# Side-chain changes in an antibody Fv against an ANR family transcriptional regulator

The starting design is an antibody Fv that sits against helices of an ANR family transcriptional regulator and a loop between them. All structures and binding outcomes here come from computation, not measurement.

Target sequence, possibly one domain of the protein: MFRDLTMSKAQRSSQALHTAARLAEHRKKWYSAAELYEAAASLWPGKGISLMRRAEQCRSLVVDACDEMDFED

Starting design: VH: QVQLVQSGAEVKKPGSSVKVSCKASGYTFTDHNIHWVRQAPGQGLEWMGIVDPKDGATYYNQRFKGRVTITADESTSTAYMELSSLRSEDTAVYYCARIPDGDIYEDYWGQGTLVTVSS VL: DIVMTQTPLSLSVTPGQPASISCRSSQSLLVGGFPNLFHWYLQKPGQSPQLLIYKVSNRASGVPDRFSGSGSGTDFTLKISRVEAEDVGVYYCMQLLHVKATFGQGTKLEIK

Predicted starting complex, target first:
């Protein structure tokens, strides 16, 4: 396991949140994934822009999932 | 000394576009994000978006949806903000800035660029 | 979007007296136990905004110690222990949580 030992505590926490976000996204838990991506973005400014873009993609899928459920009723 | 120097004032017609430049000096351009903020006459501050000069990644205020494009040119240490489909309510002073984010505690603002949109 | 609400919007202060400005966010700015990305700016008449306080309570370079910031989560306060004539202008709070910045409406400080 090769960890970047120069990472700050906030950056390590961001990395853990990012990993959790990817898992939530894989499981199609779009709302949870979005919130986890947003939290990760707040803790690592150098990755903040990309993480927020992912969060927004997930939030758009929440809307689509809600619309799909309503349609299927 | 760190400086952000913006292009001069512009007068534009509705429906046109404006591109404001922000030349950075006194620091390593790719080490810091550049924000764009505007202020309509007599109004408060409105954030427009951000660019990371290292890779050109951007994030925009959704209010401007598709009308704003922010870029960074590493070779000239210059950031740009382009606003299209101009309306009279886009009349404002436009600022570029380095704003504290993460472990950065220093900020620097450009002098502002007045963009006037009149029919 | 996170809405930042300042109170008061206008403040008239006798020189030498204290002043206090509040800023409330529509949602918590706290992420785990890490410092809030919340700043105070002063815009003096005819000037660009200038950083006053960063990360809630840290004074920017050259800012007198009569300025102090406090708060956490949703409630933040800027205090001036003794207002001076040079303090006139519009004070803005700003948050930078989730990269997206939003500013409060501004508080105009005037000398009585």
């Amino acid at each position: 396991m090769f960890r970047d030992l120069t990472m700050s505590k906030a950056q390590r926490s961001s990395q853990a949140l990012h990993t959790a976000a990817r898992l939530a996204e894989h499981r199609k838990k779009w709302y949870s994934a979005a919130e986890l991506y947003e939290a990760a973005a707040s803790l690592w400014p150098g990755k903040g822009i990309s993480l927020m873009r992912r969060a927004e993609q997930c939030r758009s899928l929440v809307v689509d999932a809600c619309d799909e459920m309503d349609f299927e009723d | 000394q760190v400086q952000l120097v913006q292009s001069g004032a512009e007068v534009k017609k509705p429906g046109s576009s404006v591109k404001v430049s922000c030349k950075a000096s006194g620091y390593t351009f790719t080490d810091h994000n550049i924000h764009w903020v505007r202020q309509a006459p007599g109004q408060g501050l409105e954030w427009m978006g951000i660019v990371d000069p290292k890779d050109g990644a951007t994030y925009y205020n959704q209010r401007f949806k598709g009308r704003v494009t922010i870029t960074a040119d590493e070779s000239t240490s210059t950031a740009y903000m382009e606003l299209s489909s101009l309306r009279s309510e886009d009349t404002a002073v436009y600022y570029c800035a380095r704003i504290p984010d993460g472990d950065i505690y220093e900020d620097y603002w450009g002098q502002g660029t007045l963009v006037t949109v009149s029919s | 979007d996170i809405v930042m609400t300042q109170t008061p919007l206008s403040l008239s202060v006798t020189p030498g007296q204290p002043a206090s400005i509040s800023c409330r966010s529509s949602q918590s700015l706290l992420v785990g136990g890490f410092p809030n990305l919340f700043h105070w700016y002063l815009q003096k008449p005819g000037q660009s905004p200038q950083l006053l306080i960063y990360k809630v309570s840290n004074r920017a370079s050259g800012v007198p110690d009569r300025f102090s910031g406090s708060g956490s989560g949703t409630d933040f306060t800027l205090k001036i222990s003794r207002v001076e004539a040079e303090d006139v202008g519009v004070y803005y709070c700003m948050q930078l949580l989730h990269v997206k910045a939003t500013f409060g409406q501004g508080t105009k400080l005037e000398i009585k």

Binder residues carry H: for the heavy chain or L: for the light chain, and target residues have no prefix. Numbering is sequential along each chain.

In CDR-H2, H:Ile50 and H:Ala57 rest against Ile49, and the H:Thr58 backbone hydrogen-bonds to Arg53. H:Tyr59 lies across Ile49, Met52 and Glu56, hydrogen-bonding to the last. H:Asp101 in CDR-H3 meets Pro45.

In CDR-L1, L:Val31 touches Ala39, Ser42 and Leu43, while L:Phe34 covers Lys9, Ala10, Ser13 and Leu43. In CDR-L3, L:His98 leans on Glu38 and Met52 and makes a backbone hydrogen bond to Ser42, and L:Val99 contacts Gly48 and Met52.

Each mutant is made from and compared with the best design so far, called the parent.

## H:T58D, L:F34W and L:V99M

The computed result for this mutant is weaker binding. It has no reliable pose, so its contacts are unknown. Both light-chain changes enlarge side chains already touching the target, which suggests crowding, but no single change can be blamed.

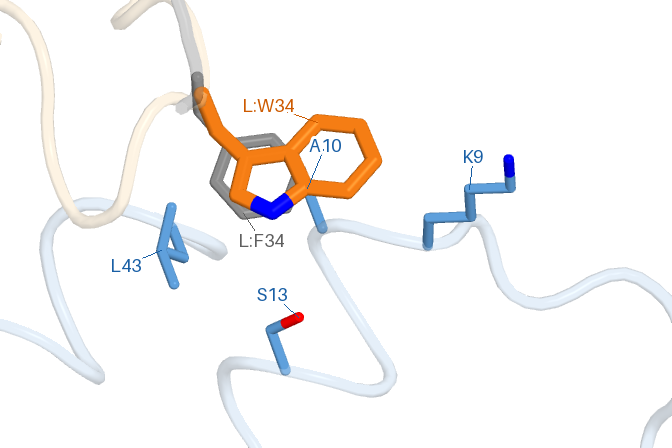
L:F34W beside Lys9, Ala10, Ser13 and Leu43, with the old side chain gray, the new one orange and target residues blue. Here and below, any dashes link polar atoms that lie close in one sampled model; the description keeps to bonds found in a majority of the models.

## L:V31S, L:H98Y and L:K100L

This mutant is predicted to be a far weaker binder than the parent, and its placement is uncertain. Serine offers Ala39 and Leu43 less hydrophobic surface than valine, and tyrosine needs more room than histidine near Glu38 and Met52. Either could matter. L:Lys100 has no persistent contact to lose.

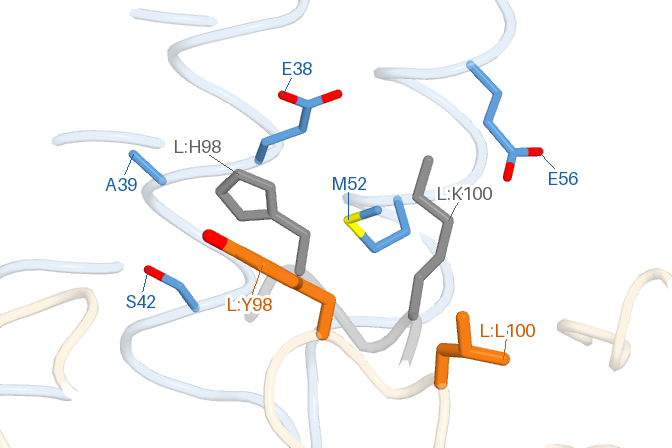
L:H98Y and L:K100L with target residues Glu38, Ser42, Met52 and Glu56.

## H:A57L, L:G32F and L:F34I

Together these changes seem to do little to predicted binding, so the parent stays. H:Leu57 keeps Ile49 and adds Ser50, and L:Phe32 reaches Leu17 where glycine has no regular partner. Meanwhile, L:Ile34 retains only Leu43 from the patch under the phenylalanine. The gains and losses may cancel.

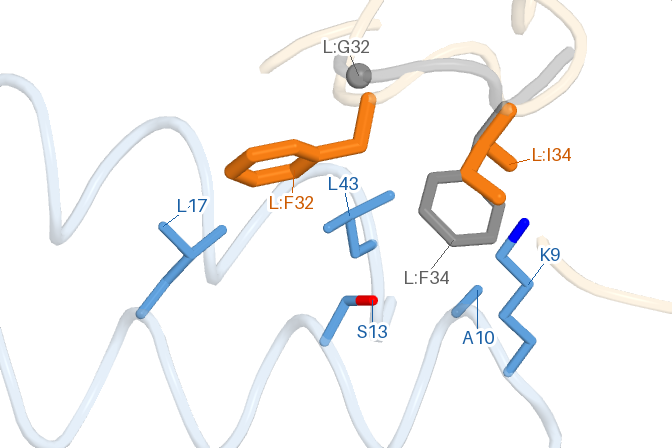
L:F34I and L:G32F with target residues Lys9, Ala10, Ser13, Leu17 and Leu43.

## H:V51W, H:D52Q and L:H98M

Compared with the parent, this combination produces far looser predicted binding, with no dependable pose. In the parent, H:Val51 and H:Asp52 only graze the target around Ile49. Tryptophan might distort the base of CDR-H2, though replacing the aspartate or the histidine could also contribute.

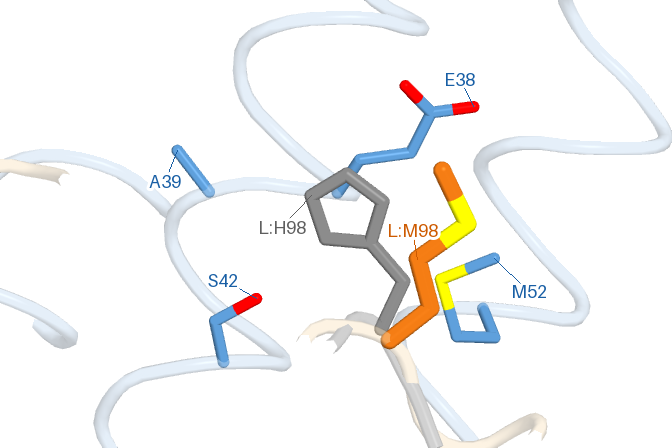
L:H98M laid onto the parent's pose, near Glu38, Ala39, Ser42 and Met52.

## H:D52Y, H:A57W and L:F34S

The model suggests that these changes leave affinity much lower than before, and it cannot settle on a complex. Plausibly, the new aromatic rings crowd Ile49 while serine leaves the patch around Ala10 and Leu43 uncovered.

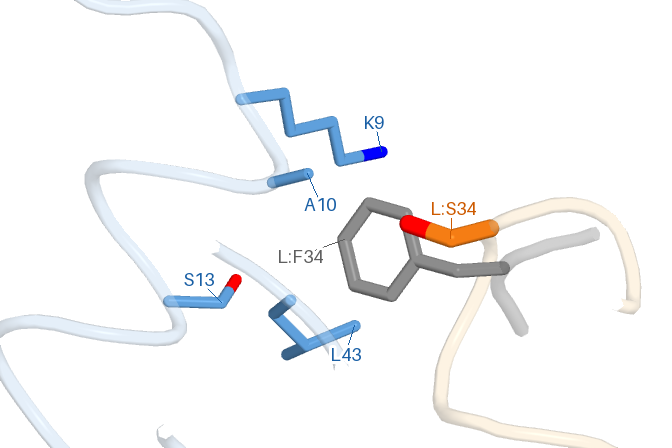
L:F34S laid onto the parent's pose, near Lys9, Ala10, Ser13 and Leu43.

## H:T58I

For H:T58I, computed binding is essentially unaltered, and the change is not kept. Threonine and isoleucine both hydrogen-bond to Arg53 through the backbone, which probably explains why the hydroxyl is dispensable.

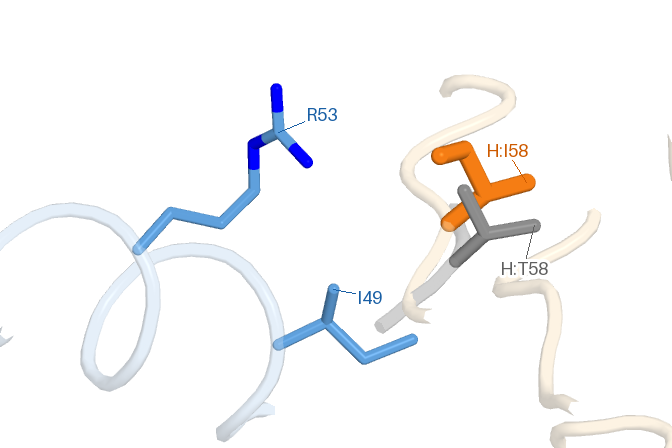
H:T58I with target residues Ile49 and Arg53.

## H:V51D, H:D101F and L:F34Y

This mutant is expected to be a weaker binder than the parent. It puts a charge at a hydrophobic position, a ring beside Pro45 and a hydroxyl on the ring facing Leu43. Without a trustworthy pose, the contacts cannot say which matters.

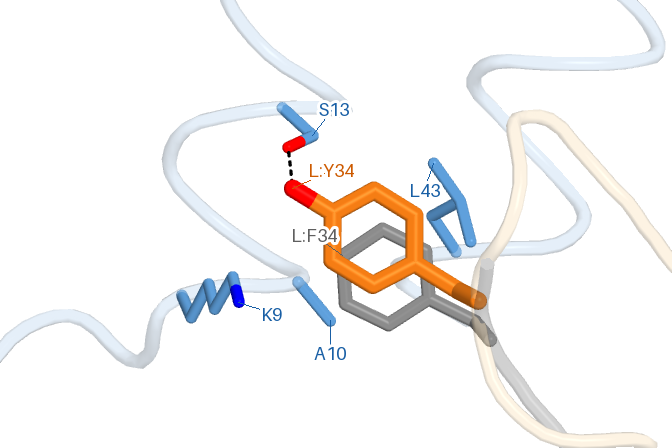
L:F34Y with target residues Lys9, Ala10, Ser13 and Leu43.

## L:K100H

The L:K100H change seems to do next to nothing in the prediction, and lysine stays. Neither residue holds a lasting target contact. Elsewhere, the H:Ala57 contact with Ile49 and the L:His98 backbone bond to Ser42 drop out at no evident cost.

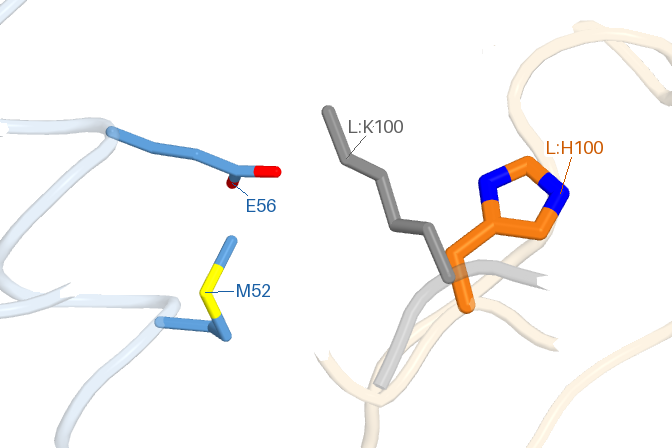
L:K100H with target residues Met52 and Glu56.

## H:V51I

Set against the parent, H:V51I gives roughly equivalent modelled binding and is not carried forward. Both side chains merely brush Ile49, so the extra carbon appears to add nothing useful.

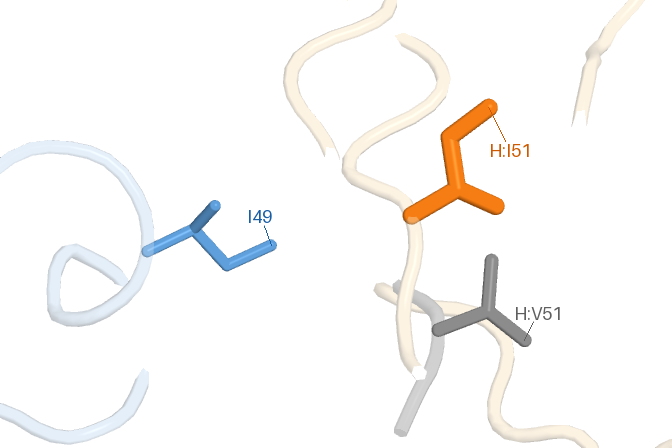
H:V51I with target residue Ile49.

## H:I50W, H:D52Y and H:D101Y

The model puts this mutant's affinity far below the parent's and finds no convincing pose. Large aromatics replace smaller residues facing Ile49, Gly46 and Pro45. This stretch of the target may sit too close to admit them.

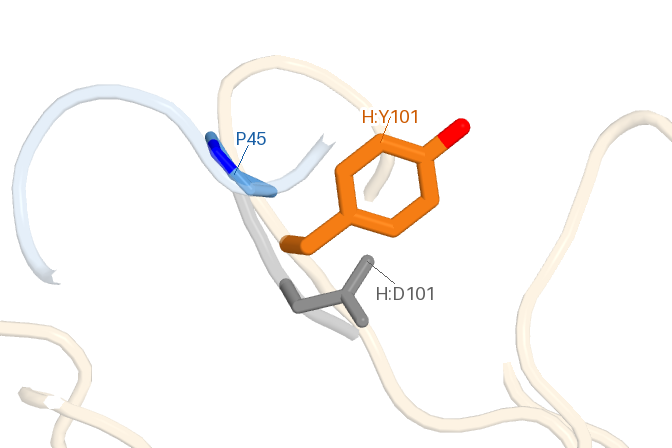
H:D101Y laid onto the parent's pose, beside Pro45.

## H:D101Y, L:F34W and L:H98I

Binding is computed to be weaker for this mutant, and its contacts are unresolved. Bigger rings face Pro45 and the Leu43 patch, and a branched side chain replaces the histidine beside Glu38 and Met52. Poor steric fit at any of these sites is possible.

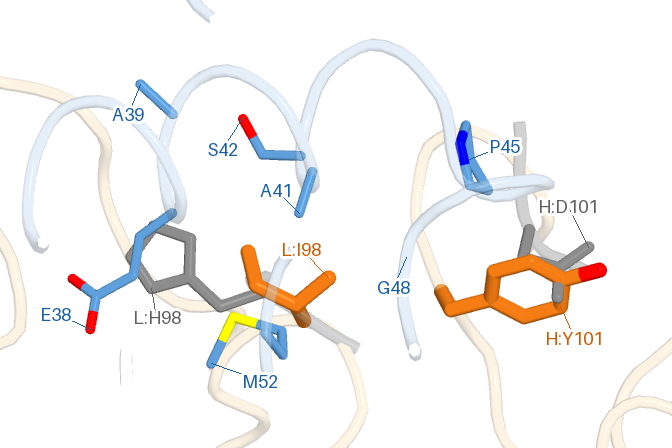
L:H98I and H:D101Y with target residues including Glu38, Ser42, Pro45 and Met52.

## H:N33F, H:A57Y and L:V31L

This mutant is modelled as a much weaker binder than the parent, with no well-defined placement. Each change adds bulk, beside Pro45, Ile49 and Leu43 respectively, so overfilling is a reasonable guess.

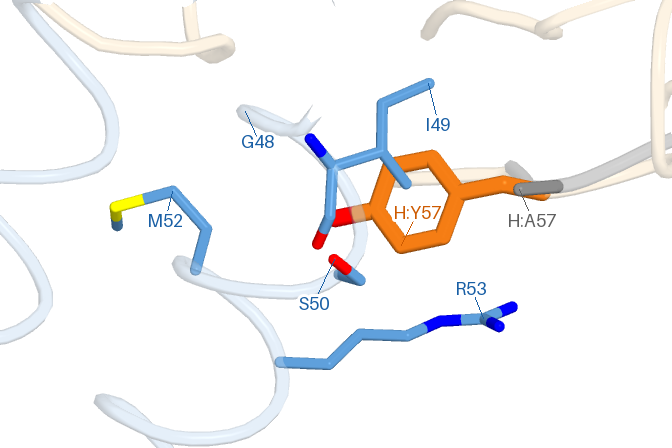
H:A57Y laid onto the parent's pose, near Gly48, Ile49, Ser50, Met52 and Arg53.

## H:I50F

The H:I50F change seems to hurt predicted binding badly. Isoleucine nestles against Ile49, whereas phenylalanine yields no credible pose. Here the loss traces to a single change. Both residues are hydrophobic, so the likely problem is the size and shape of the rigid ring.

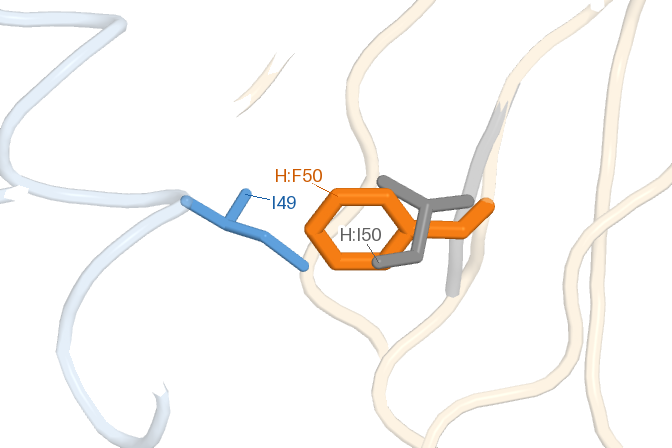
H:I50F laid onto the parent's pose, beside Ile49.

## L:H98G

Compared with the parent, L:H98G produces tighter predicted binding, and this mutant becomes the new parent. Glycine gives up histidine's contacts with Glu38 and Met52 but keeps the backbone hydrogen bond to Ser42.

Lost contacts alone do not explain a gain. Glycine may relieve crowding or allow a backbone conformation that other residues disfavor. That fits the poorer results with tyrosine, methionine and isoleucine here, although each comes with other changes.

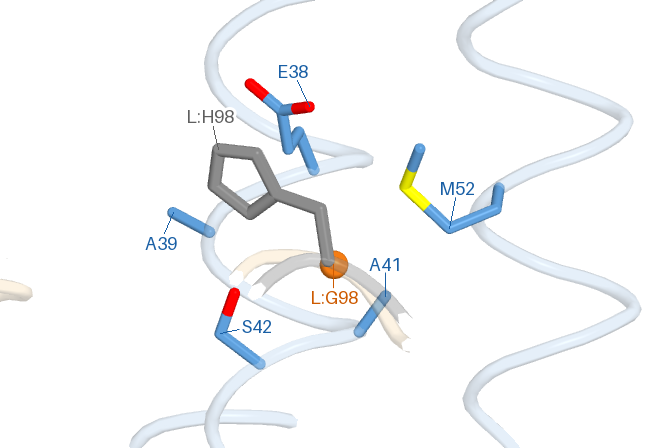
L:H98G with target residues Glu38, Ala39, Ala41, Ser42 and Met52.

## L:F34I, L:N36T and L:L37F

The model suggests that these changes leave affinity far higher than before, and they join L:H98G in the parent. L:Ile34 keeps Lys9, Ala10 and Leu43 but loses Ser13. L:Thr36 sits against Ser42, where asparagine has no stable contact. L:Phe37 trades leucine's glancing touch on Ser42 for contact with Pro45, and aromatic rings often pair well with proline.

Elsewhere, H:Asn33 gains a hydrogen bond to the Gly46 backbone, and H:Asp101 now touches Gly46 and bonds to it backbone to backbone. H:Ala57 loses Ile49. The target loop may be seating more snugly between the two chains, but the credit belongs to the changes as a group.

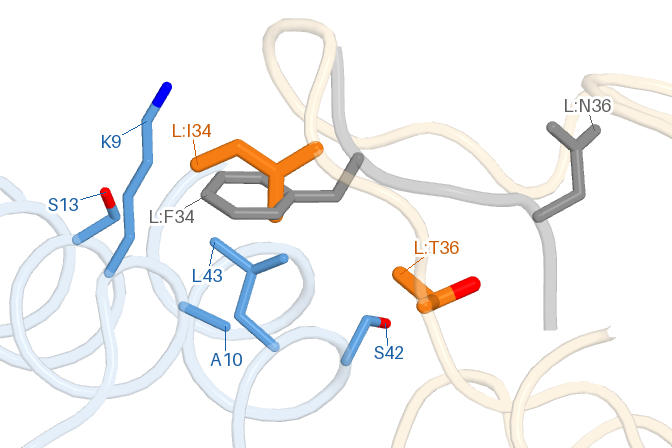
L:F34I and L:N36T with target residues Lys9, Ala10, Ser13, Ser42 and Leu43.

## H:V51W, H:Y59L and H:D101F

The computed outcome is far weaker binding with no reliable pose, so the parent stands. Leucine cannot reproduce the hydrogen bond from H:Tyr59 to Glu56, and phenylalanine may disturb the close fit of H:Asp101 against Pro45 and Gly46. Tryptophan also adds bulk where H:Val51 only skims Ile49.

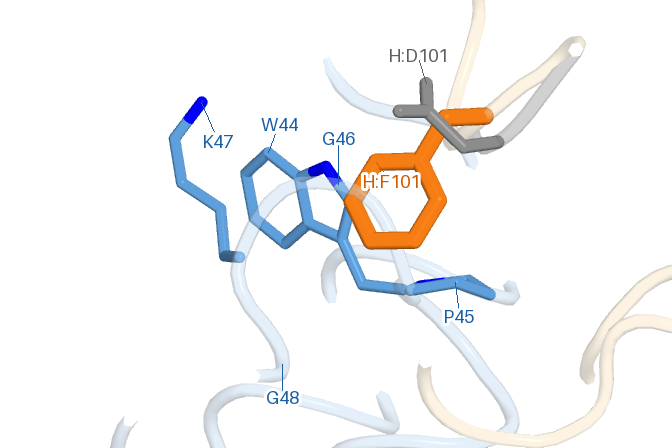
H:D101F laid onto the parent's pose, near Trp44, Pro45, Gly46, Lys47 and Gly48.

## The final design and what the target wants

The best design carries L:F34I, L:N36T, L:L37F and L:H98G. It is predicted to bind far better than the start, with a confidently modelled interface.

Final design: VH: QVQLVQSGAEVKKPGSSVKVSCKASGYTFTDHNIHWVRQAPGQGLEWMGIVDPKDGATYYNQRFKGRVTITADESTSTAYMELSSLRSEDTAVYYCARIPDGDIYEDYWGQGTLVTVSS VL: DIVMTQTPLSLSVTPGQPASISCRSSQSLLVGGIPTFFHWYLQKPGQSPQLLIYKVSNRASGVPDRFSGSGSGTDFTLKISRVEAEDVGVYYCMQLLGVKATFGQGTKLEIK

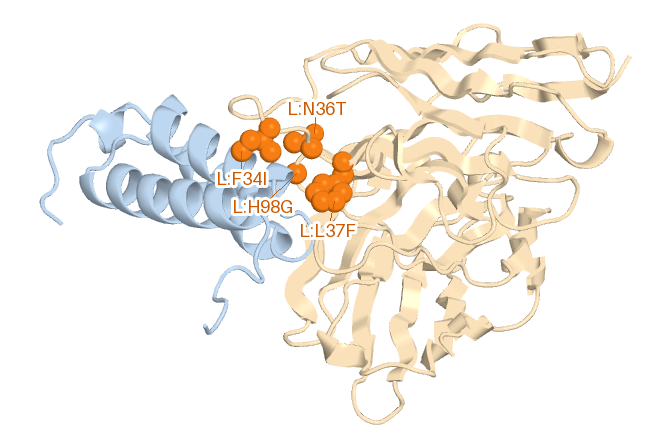
The whole final complex, with the target pale blue, the binder pale orange and side chains that differ from the start as orange spheres.

The predictions favor a close grip on the target loop from Trp44 to Lys47. Hydrophobic L:Phe37 and L:Leu96 meet Pro45, while H:Asn33 and the H:Asp101 backbone hydrogen-bond to Gly46. Acidic H:Asp103 hydrogen-bonds to Trp44 and forms a salt bridge with Lys47. Next to it, the H:Gly102 backbone bonds to Gln11.

On the helices, they favor mostly compact aliphatic side chains: H:Ile50 and L:Val99 at Ile49, and L:Val31 and L:Ile34 at Leu43. H:Tyr59 supplies a ring for Met52 and a hydrogen bond for Glu56. L:Thr36 and L:Leu97 contact Ser42, where L:Gly98 is preferred over histidine. H:Thr58 holds Arg53 through its backbone and tolerates isoleucine.

The clearest thing to avoid is phenylalanine in place of H:Ile50. Large aromatics at H:Val51, H:Asp52, H:Ala57 and H:Asp101 also look unfavorable, though that evidence comes only from combined changes. Overall, the predictions favor a fit that allows backbone hydrogen bonds, with bulk added only where there is room for it.